# Fitting an antibody to a putative Fis-like DNA-binding protein

This site on a putative Fis-like DNA-binding protein poses a mixed chemical problem. Its helices and loops place nonpolar side chains, which favor burial, among charged ones, which need new partners when they give up water. An antibody has to accommodate both.

The target sequence: MTTEKPKKSAEEADLPTPLRHNVQQAIRQYLEDMGQSEPESLYRTLMAQVEPPLIEEVLRFTQGNQSKTAKILGMTRNTLRSKLNRYDIPVRNGNY

The starting antibody variable domains: VH: EVQLVQSGAEVKKPGSSVKVSCKASGYSFLSYPMHWVRQAPGQGLEWIGEIMPLFVTTKYNQKFKDRATLTVDKSTSTAYMELSSLRSEDTAVYYCARAYSVESPLYFDVWGQGTLVTVSS VL: DIQMTQSPSSVSASVGDRVTITCKASQSILNHLAWYQQKPGKSPKLLIYKAGNLNSGVPSRFSDSGSGTDFTLTISSLQPEDFATYFCQQAYIEPLTFGGGTKVEIK

In silico complex, binder last:
Amino acid sequence: MTTEKPKKSAEEADLPTPLRHNVQQAIRQYLEDMGQSEPESLYRTLMAQVEPPLIEEVLRFTQGNQSKTAKILGMTRNTLRSKLNRYDIPVRNGNY
Amino acid sequence: EVQLVQSGAEVKKPGSSVKVSCKASGYSFLSYPMHWVRQAPGQGLEWIGEIMPLFVTTKYNQKFKDRATLTVDKSTSTAYMELSSLRSEDTAVYYCARAYSVESPLYFDVWGQGTLVTVSS
Amino acid sequence: DIQMTQSPSSVSASVGDRVTITCKASQSILNHLAWYQQKPGKSPKLLIYKAGNLNSGVPSRFSDSGSGTDFTLTISSLQPEDFATYFCQQAYIEPLTFGGGTKVEIK
Repeated sequence: MTTEKPKKSAEEADLPTPLRHNVQQAIRQYLEDMGQSEPESLYRTLMAQVEPPLIEEVLRFTQGNQSKTAKILGMTRNTLRSKLNRYDIPVRNGNY
Repeated sequence: EVQLVQSGAEVKKPGSSVKVSCKASGYSFLSYPMHWVRQAPGQGLEWIGEIMPLFVTTKYNQKFKDRATLTVDKSTSTAYMELSSLRSEDTAVYYCARAYSVESPLYFDVWGQGTLVTVSS
Repeated sequence: DIQMTQSPSSVSASVGDRVTITCKASQSILNHLAWYQQKPGKSPKLLIYKAGNLNSGVPSRFSDSGSGTDFTLTISSLQPEDFATYFCQQAYIEPLTFGGGTKVEIK
């Protein structure tokens, strides 16, 4: 139900809360609110927040090298390309 | 059915703050990023920032980073934008706008009606 | 920041005319561009997103072309309800930026 709302504009810049805790809390709140609006895919929503920054940081590290990026992420090149298209992640050859 | 309803017009003095509300209905509020965009009279649109309600994470246009604060109240499906240290050039219509989709969050398909904030010196 | 430059700033046209509006980005934004329509006193309305994708409910007389830095919105046969201001927006790099607008007026 109702929890103490964030009071400060800088809560996201404070000491980091563990990722698994943030996900657990967010999902609990989402499930509590689910019956008030049109259904949305929970898995899709969560992945859309996580996968883009992950892929973008690895692309930055590899300077846009998709083969190296896919290897680092532990996925096939085809899977990586599918996710780049799904999330509109810009791909620039060697210039990030 | 999808609606964003904003709070009413405000008149403010320079140096003060304003907090504009945006109540969402007809969709899963927590699932979609919410953006704030402003439009000075007779001028174009200017992006202020984004909040993702599920995680309460924010991104700001660097121009506003020190003065703008985006928050949400999950229990009322309401987003808020607070702008501090107001100046006359902050006079504008302020809009909330919903991301087009969870995968394409940087396009805005549903907009609030706008809130006129007038800063008079 | 990516600067978005629209031209012309205004155009006078008659019902039935073909109207073309251009938008130029200060650097490549690939296909990450949207077009919005705004009528006086109203909120913007999304017409086209991710260059080439017509939003649901938008008439087919609206189309766009371009990629990289040069983009065009075309209204193939102007209707009375199309008199409005049109804005482009890049969705490539934060901060998200908009063009200055093109006002389409009745001649």

Structures and outcomes alike are computed, with no experimental confirmation. Each step mutates the best design so far, and numbering runs sequentially along each chain.

## Light-chain I93D

Light-chain Ile93 has no steady contact with the target. What does aspartate here do to engagement?

It is predicted to strengthen it, and I93D is kept. Asp93 forms a salt bridge with target Arg92, and neighboring light-chain Tyr92 gains a backbone hydrogen bond to that arginine. Pairing opposite charges probably explains the gain.

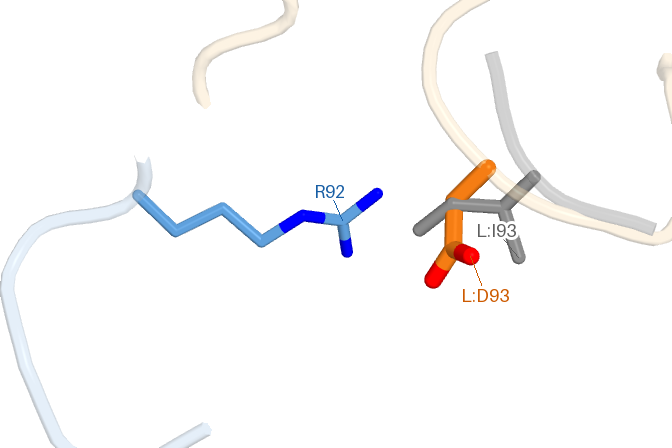
Light-chain I93D beside target Arg92, with the old side chain gray, the new one orange and the target blue. In every panel, a dashed line is a polar contact in that particular model; the text goes by what most predictions agree on, which may be fewer bonds.

## Heavy-chain E103I/Y107N

Heavy-chain Glu103 forms a salt bridge with target Arg44 and rests against Arg86 and Tyr87, while heavy-chain Tyr107 grazes target Asp88. What is the verdict on isoleucine and asparagine?

Severely detrimental, in the prediction, with no reliable placement of the antibody. Losing the salt bridge is a plausible cause, but the mutations cannot be separated.

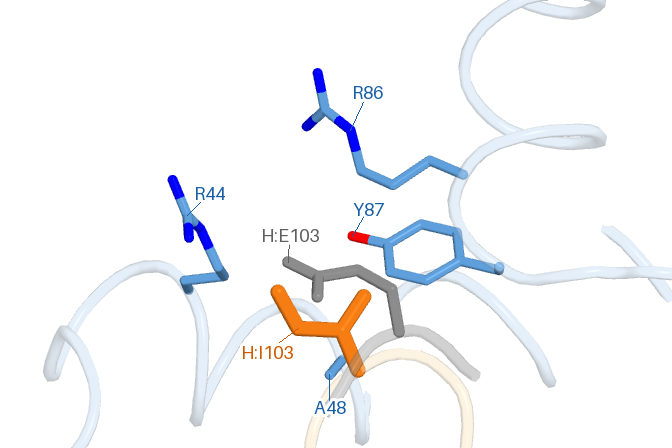
Heavy-chain E103I with target Arg44, Arg86 and Tyr87.

## Heavy-chain F55Y/S104N

Heavy-chain Phe55 lies against target Val23, Ala26, Leu46 and Gln49, and heavy-chain Ser104 hydrogen-bonds to target Asp88. Does F55Y/S104N retain less affinity than the best design so far?

Yes, predicted affinity is far lower, and no convincing complex emerges. A hydroxyl may suit the largely nonpolar patch poorly, though asparagine could also be responsible.

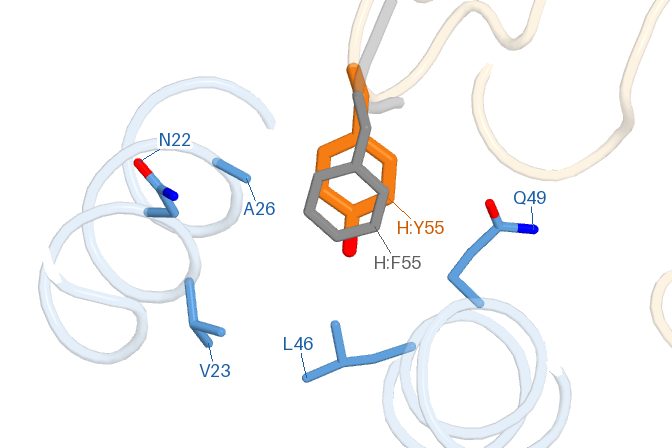
Heavy-chain F55Y with target Val23, Ala26, Leu46 and Gln49.

## Light-chain A91Y

Light-chain Ala91 makes no consistent target contact. Does tyrosine make the antibody a weaker or stronger partner?

Stronger, as modelled, and A91Y carries forward. Tyr91 and light-chain His32 both gain hydrogen bonds to target Asp88, while heavy-chain Ser104 loses its own. Tyrosine apparently delivers a donor where alanine cannot reach.

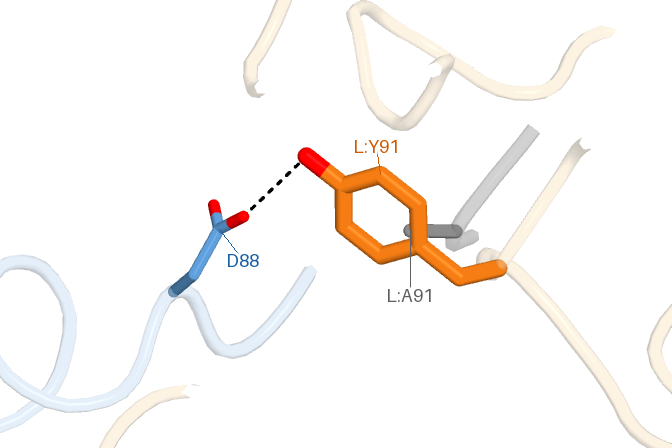
Light-chain A91Y with target Asp88.

## Light-chain H32N

Light-chain His32 hydrogen-bonds to the side chain and backbone of target Asp88 and leans on Pro90. Does asparagine favor or disfavor complex formation?

Formation is predicted to be disfavored. Asn32 only brushes those residues, and light-chain Tyr91 loses its bond to Asp88, although heavy-chain Ser104 regains one. Asparagine may be too short to replace the ring.

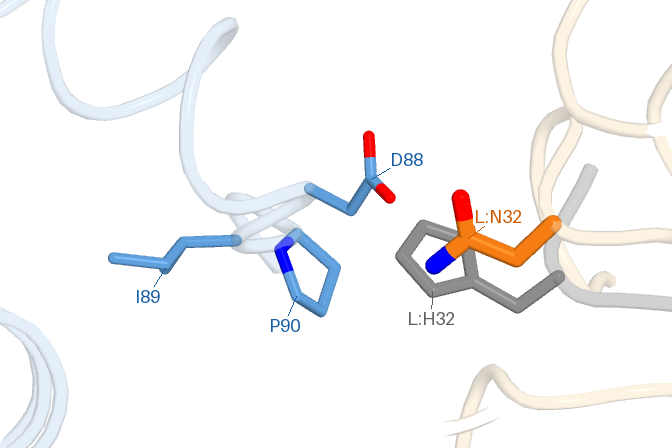
Light-chain H32N with target Asp88, Ile89 and Pro90.

## Heavy-chain F55H/V102G

Heavy-chain Phe55 covers the patch around target Leu46, and heavy-chain Val102 sits against target Arg44 and Ala48. How do histidine and glycine fare?

Predicted engagement is much weaker, with no dependable binding arrangement. Both mutations remove nonpolar surface, so either or both could be to blame.

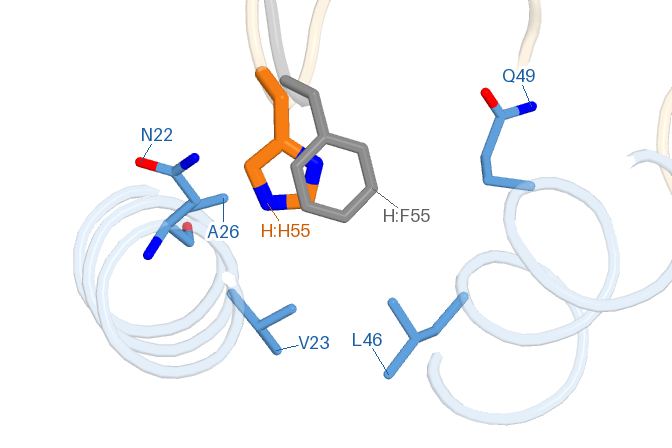
Heavy-chain F55H laid onto the earlier design's pose, with target Ala26, Leu46 and Gln49.

## Heavy-chain F55T

Here heavy-chain Phe55 alone changes, trading its ring near target Ala26 and Leu46 for small, branched threonine. What is the verdict?

The computed effect is detrimental. Thr55 just reaches target Gln49, and adjacent heavy-chain Leu54 loses contact with target Ala26. Threonine likely leaves the patch uncovered.

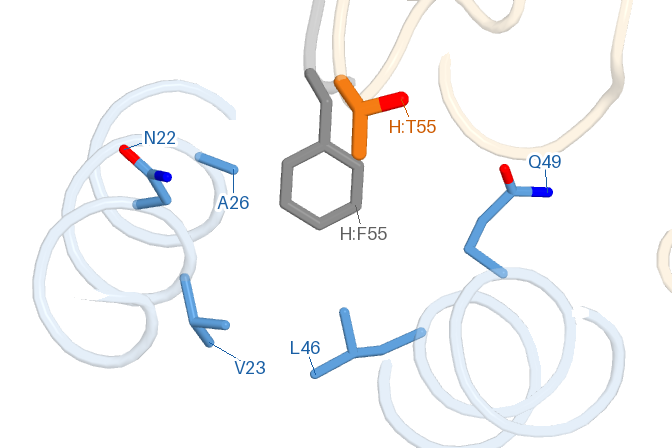
Heavy-chain F55T with target Ala26, Leu46 and Gln49.

## Heavy-chain V102L

Heavy-chain Val102 contacts target Arg44 and Ala48. Does the larger leucine cost affinity?

No, predicted affinity is about the same, and valine stays. Leu102 keeps target Arg44 and exchanges Ala48 for Glu40 and Thr45, apparently an even trade.

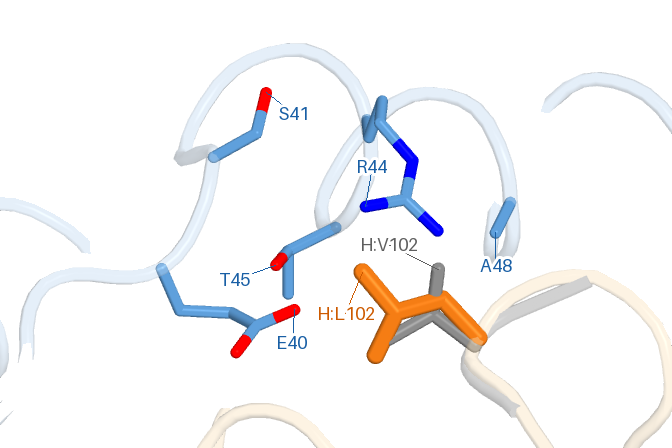
Heavy-chain V102L with target Glu40, Arg44, Thr45 and Ala48.

## Heavy-chain F55Q

Heavy-chain Phe55 spans target Val23, Ala26, Leu46 and Gln49. Does glutamine, which is longer than threonine, make a weaker or stronger partner than the best design so far?

Much weaker, by prediction. Gln55 skims only target Gln49, and new contacts elsewhere, including a salt bridge from heavy-chain Lys74 to target Asp33, do not compensate. Length seems no substitute for a nonpolar face.

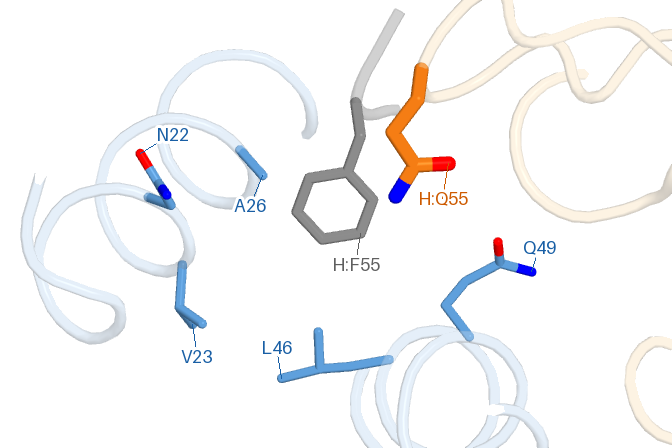
Heavy-chain F55Q with target Ala26, Leu46 and Gln49.

## Light-chain Y91W

Light-chain Tyr91 hydrogen-bonds to target Asp88. Is complex formation favored by tryptophan?

No, it is computed to be disfavored. Trp91 presses against Asp88 without that bond, and light-chain His32 loses its bond to the carboxylate, while heavy-chain Ser104 regains one. The bulkier ring probably fits this polar network less well.

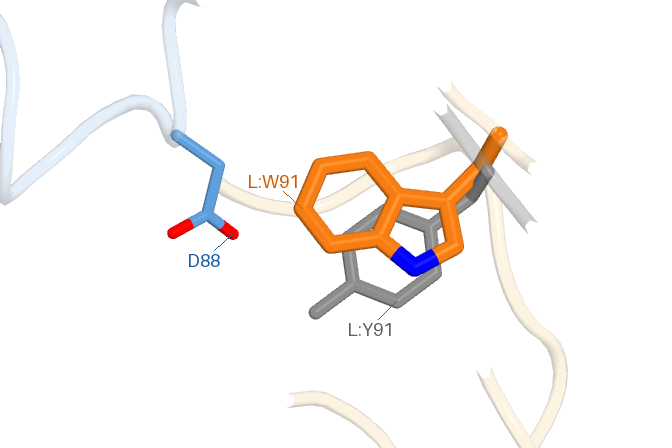
Light-chain Y91W with target Asp88.

## Heavy-chain E103F

Heavy-chain Glu103 pairs with target Arg44, beside Arg86 and Tyr87. What does phenylalanine do to engagement?

Predicted engagement weakens. The antibody docks differently, with Phe103 among target residues including Ala26, Ile27, Tyr30 and Leu46. This extensive packing apparently cannot make up for the original arrangement and its salt bridge.

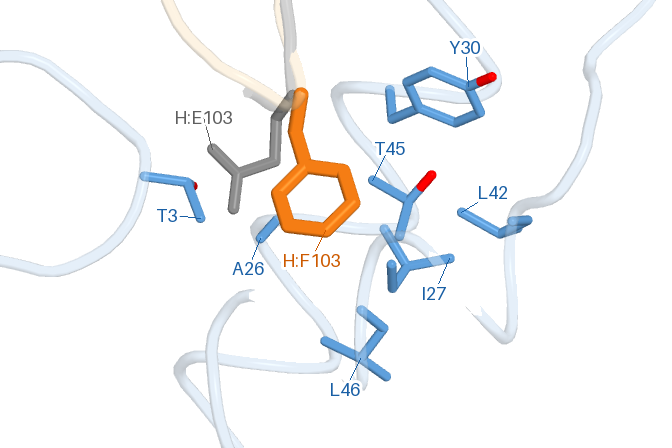
Heavy-chain E103F, with the old binder laid onto the new pose, near target Ala26, Ile27, Tyr30 and Leu46.

## Light-chain Y92R/D93N

Light-chain Tyr92 rests on target Pro90 and Arg92, making a backbone hydrogen bond to the latter. Light-chain Asp93 only grazes that arginine in the current model. What is the verdict on Y92R/D93N?

Detrimental, the prediction says. Neither new residue holds a steady contact, and light-chain His32 and Tyr91 lose their bonds to the target's Asp88 side chain. Lost ring packing and a more positive charge near target Arg92 may both contribute.

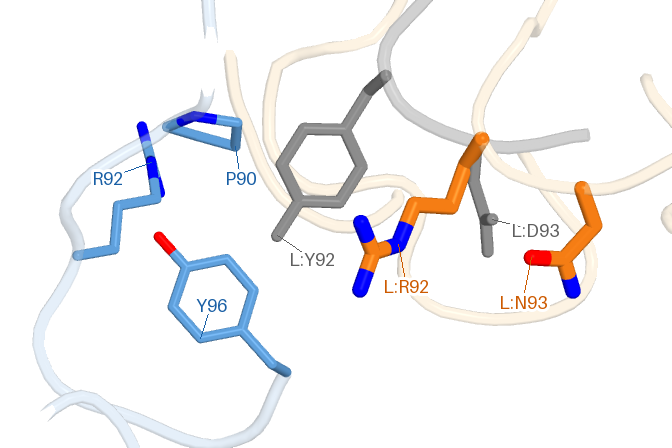
Light-chain Y92R/D93N with target Pro90, Arg92 and Tyr96.

## Heavy-chain V102I/P105S

Heavy-chain Val102 touches target Arg44 and Ala48, while heavy-chain Pro105 has no lasting contact. Does V102I/P105S retain less affinity?

No, it is predicted to hold more, and both mutations are kept. Ile102 lies against target Arg44 and Thr45, and Ser105 brushes target Asp88. Light-chain Lys50 gains a hydrogen bond to the backbone of target Asn85, though light-chain His32 loses one to Asp88. Better packing or a more flexible loop could explain the gain, and neither mutation can take sole credit.

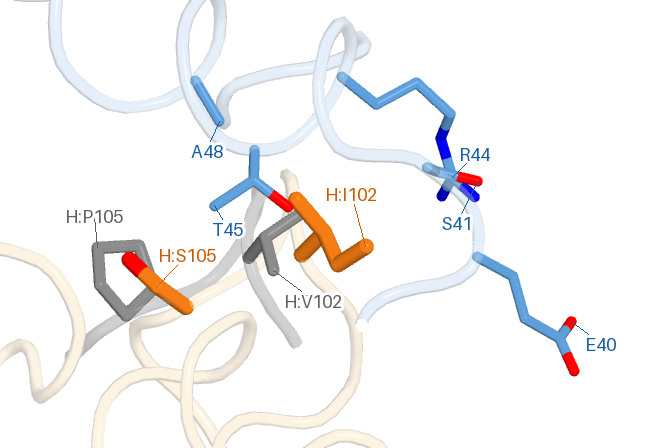
Heavy-chain V102I/P105S with target Arg44, Thr45 and Ala48.

## Heavy-chain S31H

Heavy-chain Ser31 now hydrogen-bonds to target Thr45. Does histidine make a weaker or stronger partner?

Neither, as modelled, so serine stays. His31 bonds to target Tyr30 and the Glu40 backbone and touches Ser41 and Thr45. These contacts may merely offset the lost serine bond.

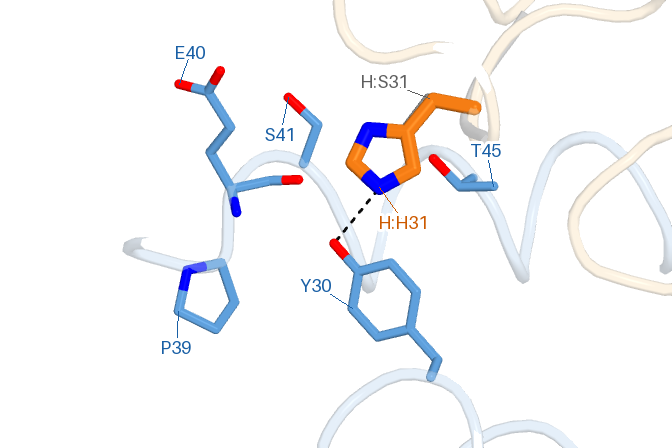
Heavy-chain S31H with target Tyr30, Glu40, Ser41 and Thr45.

## Heavy-chain S28A

Heavy-chain Ser28 makes glancing contact with target Glu40. Does alanine favor or disfavor complex formation?

Predicted formation is essentially unaffected, and the mutation is not kept. Ala28 settles against target Pro39 and Glu40, and the serine hydroxyl seems dispensable.

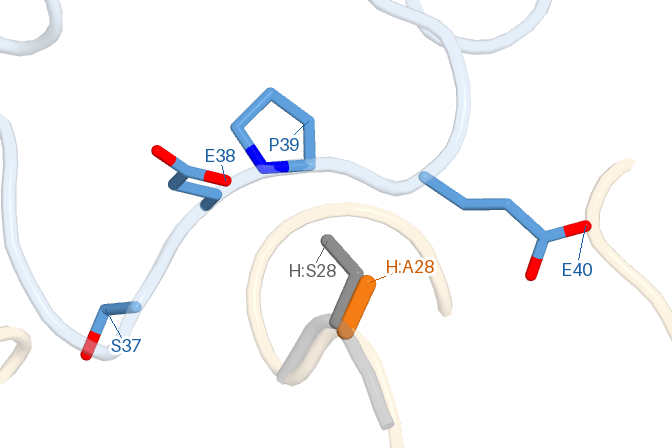
Heavy-chain S28A with target Pro39 and Glu40.

## Heavy-chain M52S/Y107K

Heavy-chain Met52 lies against target Gln49, and heavy-chain Tyr107 lightly touches target Asp88. What do serine and lysine do to engagement?

It is predicted to weaken sharply, leaving the antibody's position uncertain. Lost methionine packing or lost tyrosine support for the loop might be responsible, but the contacts cannot settle it.

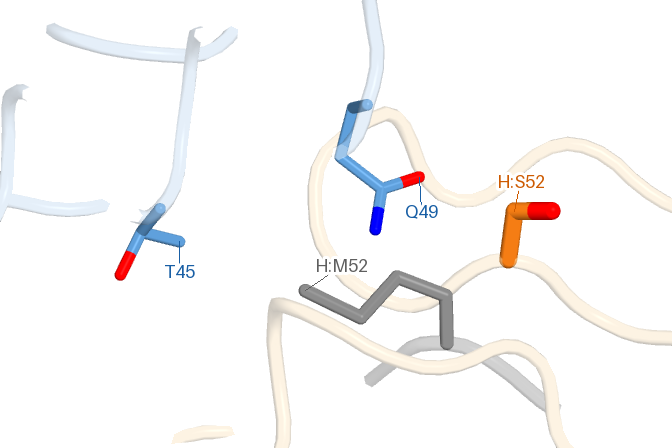
Heavy-chain M52S with target Thr45 and Gln49.

## Heavy-chain S28L/S31H

Heavy-chain Ser28 skims target Glu40, and heavy-chain Ser31 bonds to target Thr45. What is the verdict on leucine and histidine together?

The computed effect is neutral, and both serines stay. Leu28 hardly meets Glu40, while His31 hydrogen-bonds to target Tyr30 and Thr45. Extra contacts at this edge again bring no clear gain.

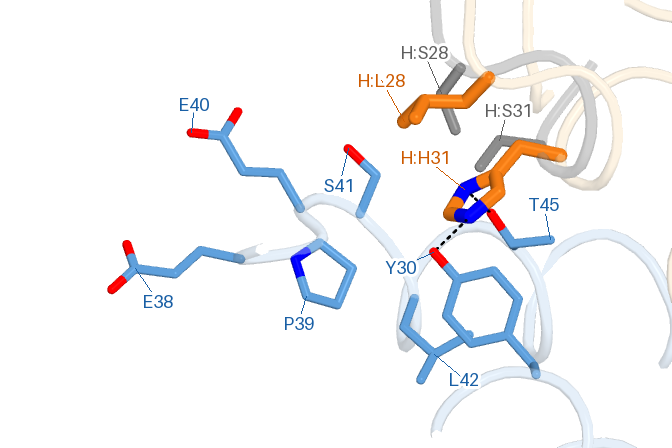
Heavy-chain S28L/S31H with target Tyr30, Glu40 and Thr45.

## What this target wants

The best design overall combines light-chain A91Y/I93D with heavy-chain V102I/P105S. It ranks far above the start, with moderate confidence in its predicted interface.

Its sequence: VH: EVQLVQSGAEVKKPGSSVKVSCKASGYSFLSYPMHWVRQAPGQGLEWIGEIMPLFVTTKYNQKFKDRATLTVDKSTSTAYMELSSLRSEDTAVYYCARAYSIESSLYFDVWGQGTLVTVSS VL: DIQMTQSPSSVSASVGDRVTITCKASQSILNHLAWYQQKPGKSPKLLIYKAGNLNSGVPSRFSDSGSGTDFTLTISSLQPEDFATYFCQQYYDEPLTFGGGTKVEIK

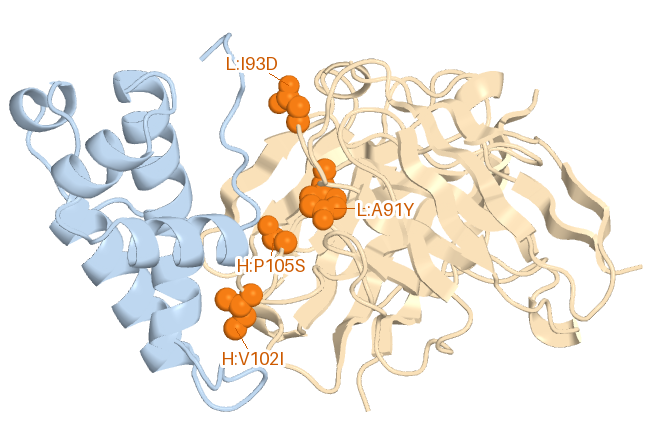
The final complex, with the target pale blue, the antibody pale orange and side chains that differ from the start as orange spheres.

On the heavy chain, the predictions favor a nonpolar ring, Phe55, over target Ala26, Leu46 and Gln49, and an acid, Glu103, opposite target Arg44. Heavy-chain position 102 suits a branched hydrophobic residue, with isoleucine alongside Ser105 faring best.

On the light chain, they favor His32 and Tyr91, rings with hydrogen-bond donors, around target Asp88, which also pairs with light-chain Lys50. Light-chain Tyr92 covers target Pro90, and light-chain Asp93 matches the charge of target Arg92.

The predictions argue against small or polar replacements for heavy-chain Phe55, a hydrophobic replacement for heavy-chain Glu103, shortening light-chain His32 and enlarging light-chain Tyr91. The mutations tried at heavy-chain positions 28 and 31 are tolerated but offer little.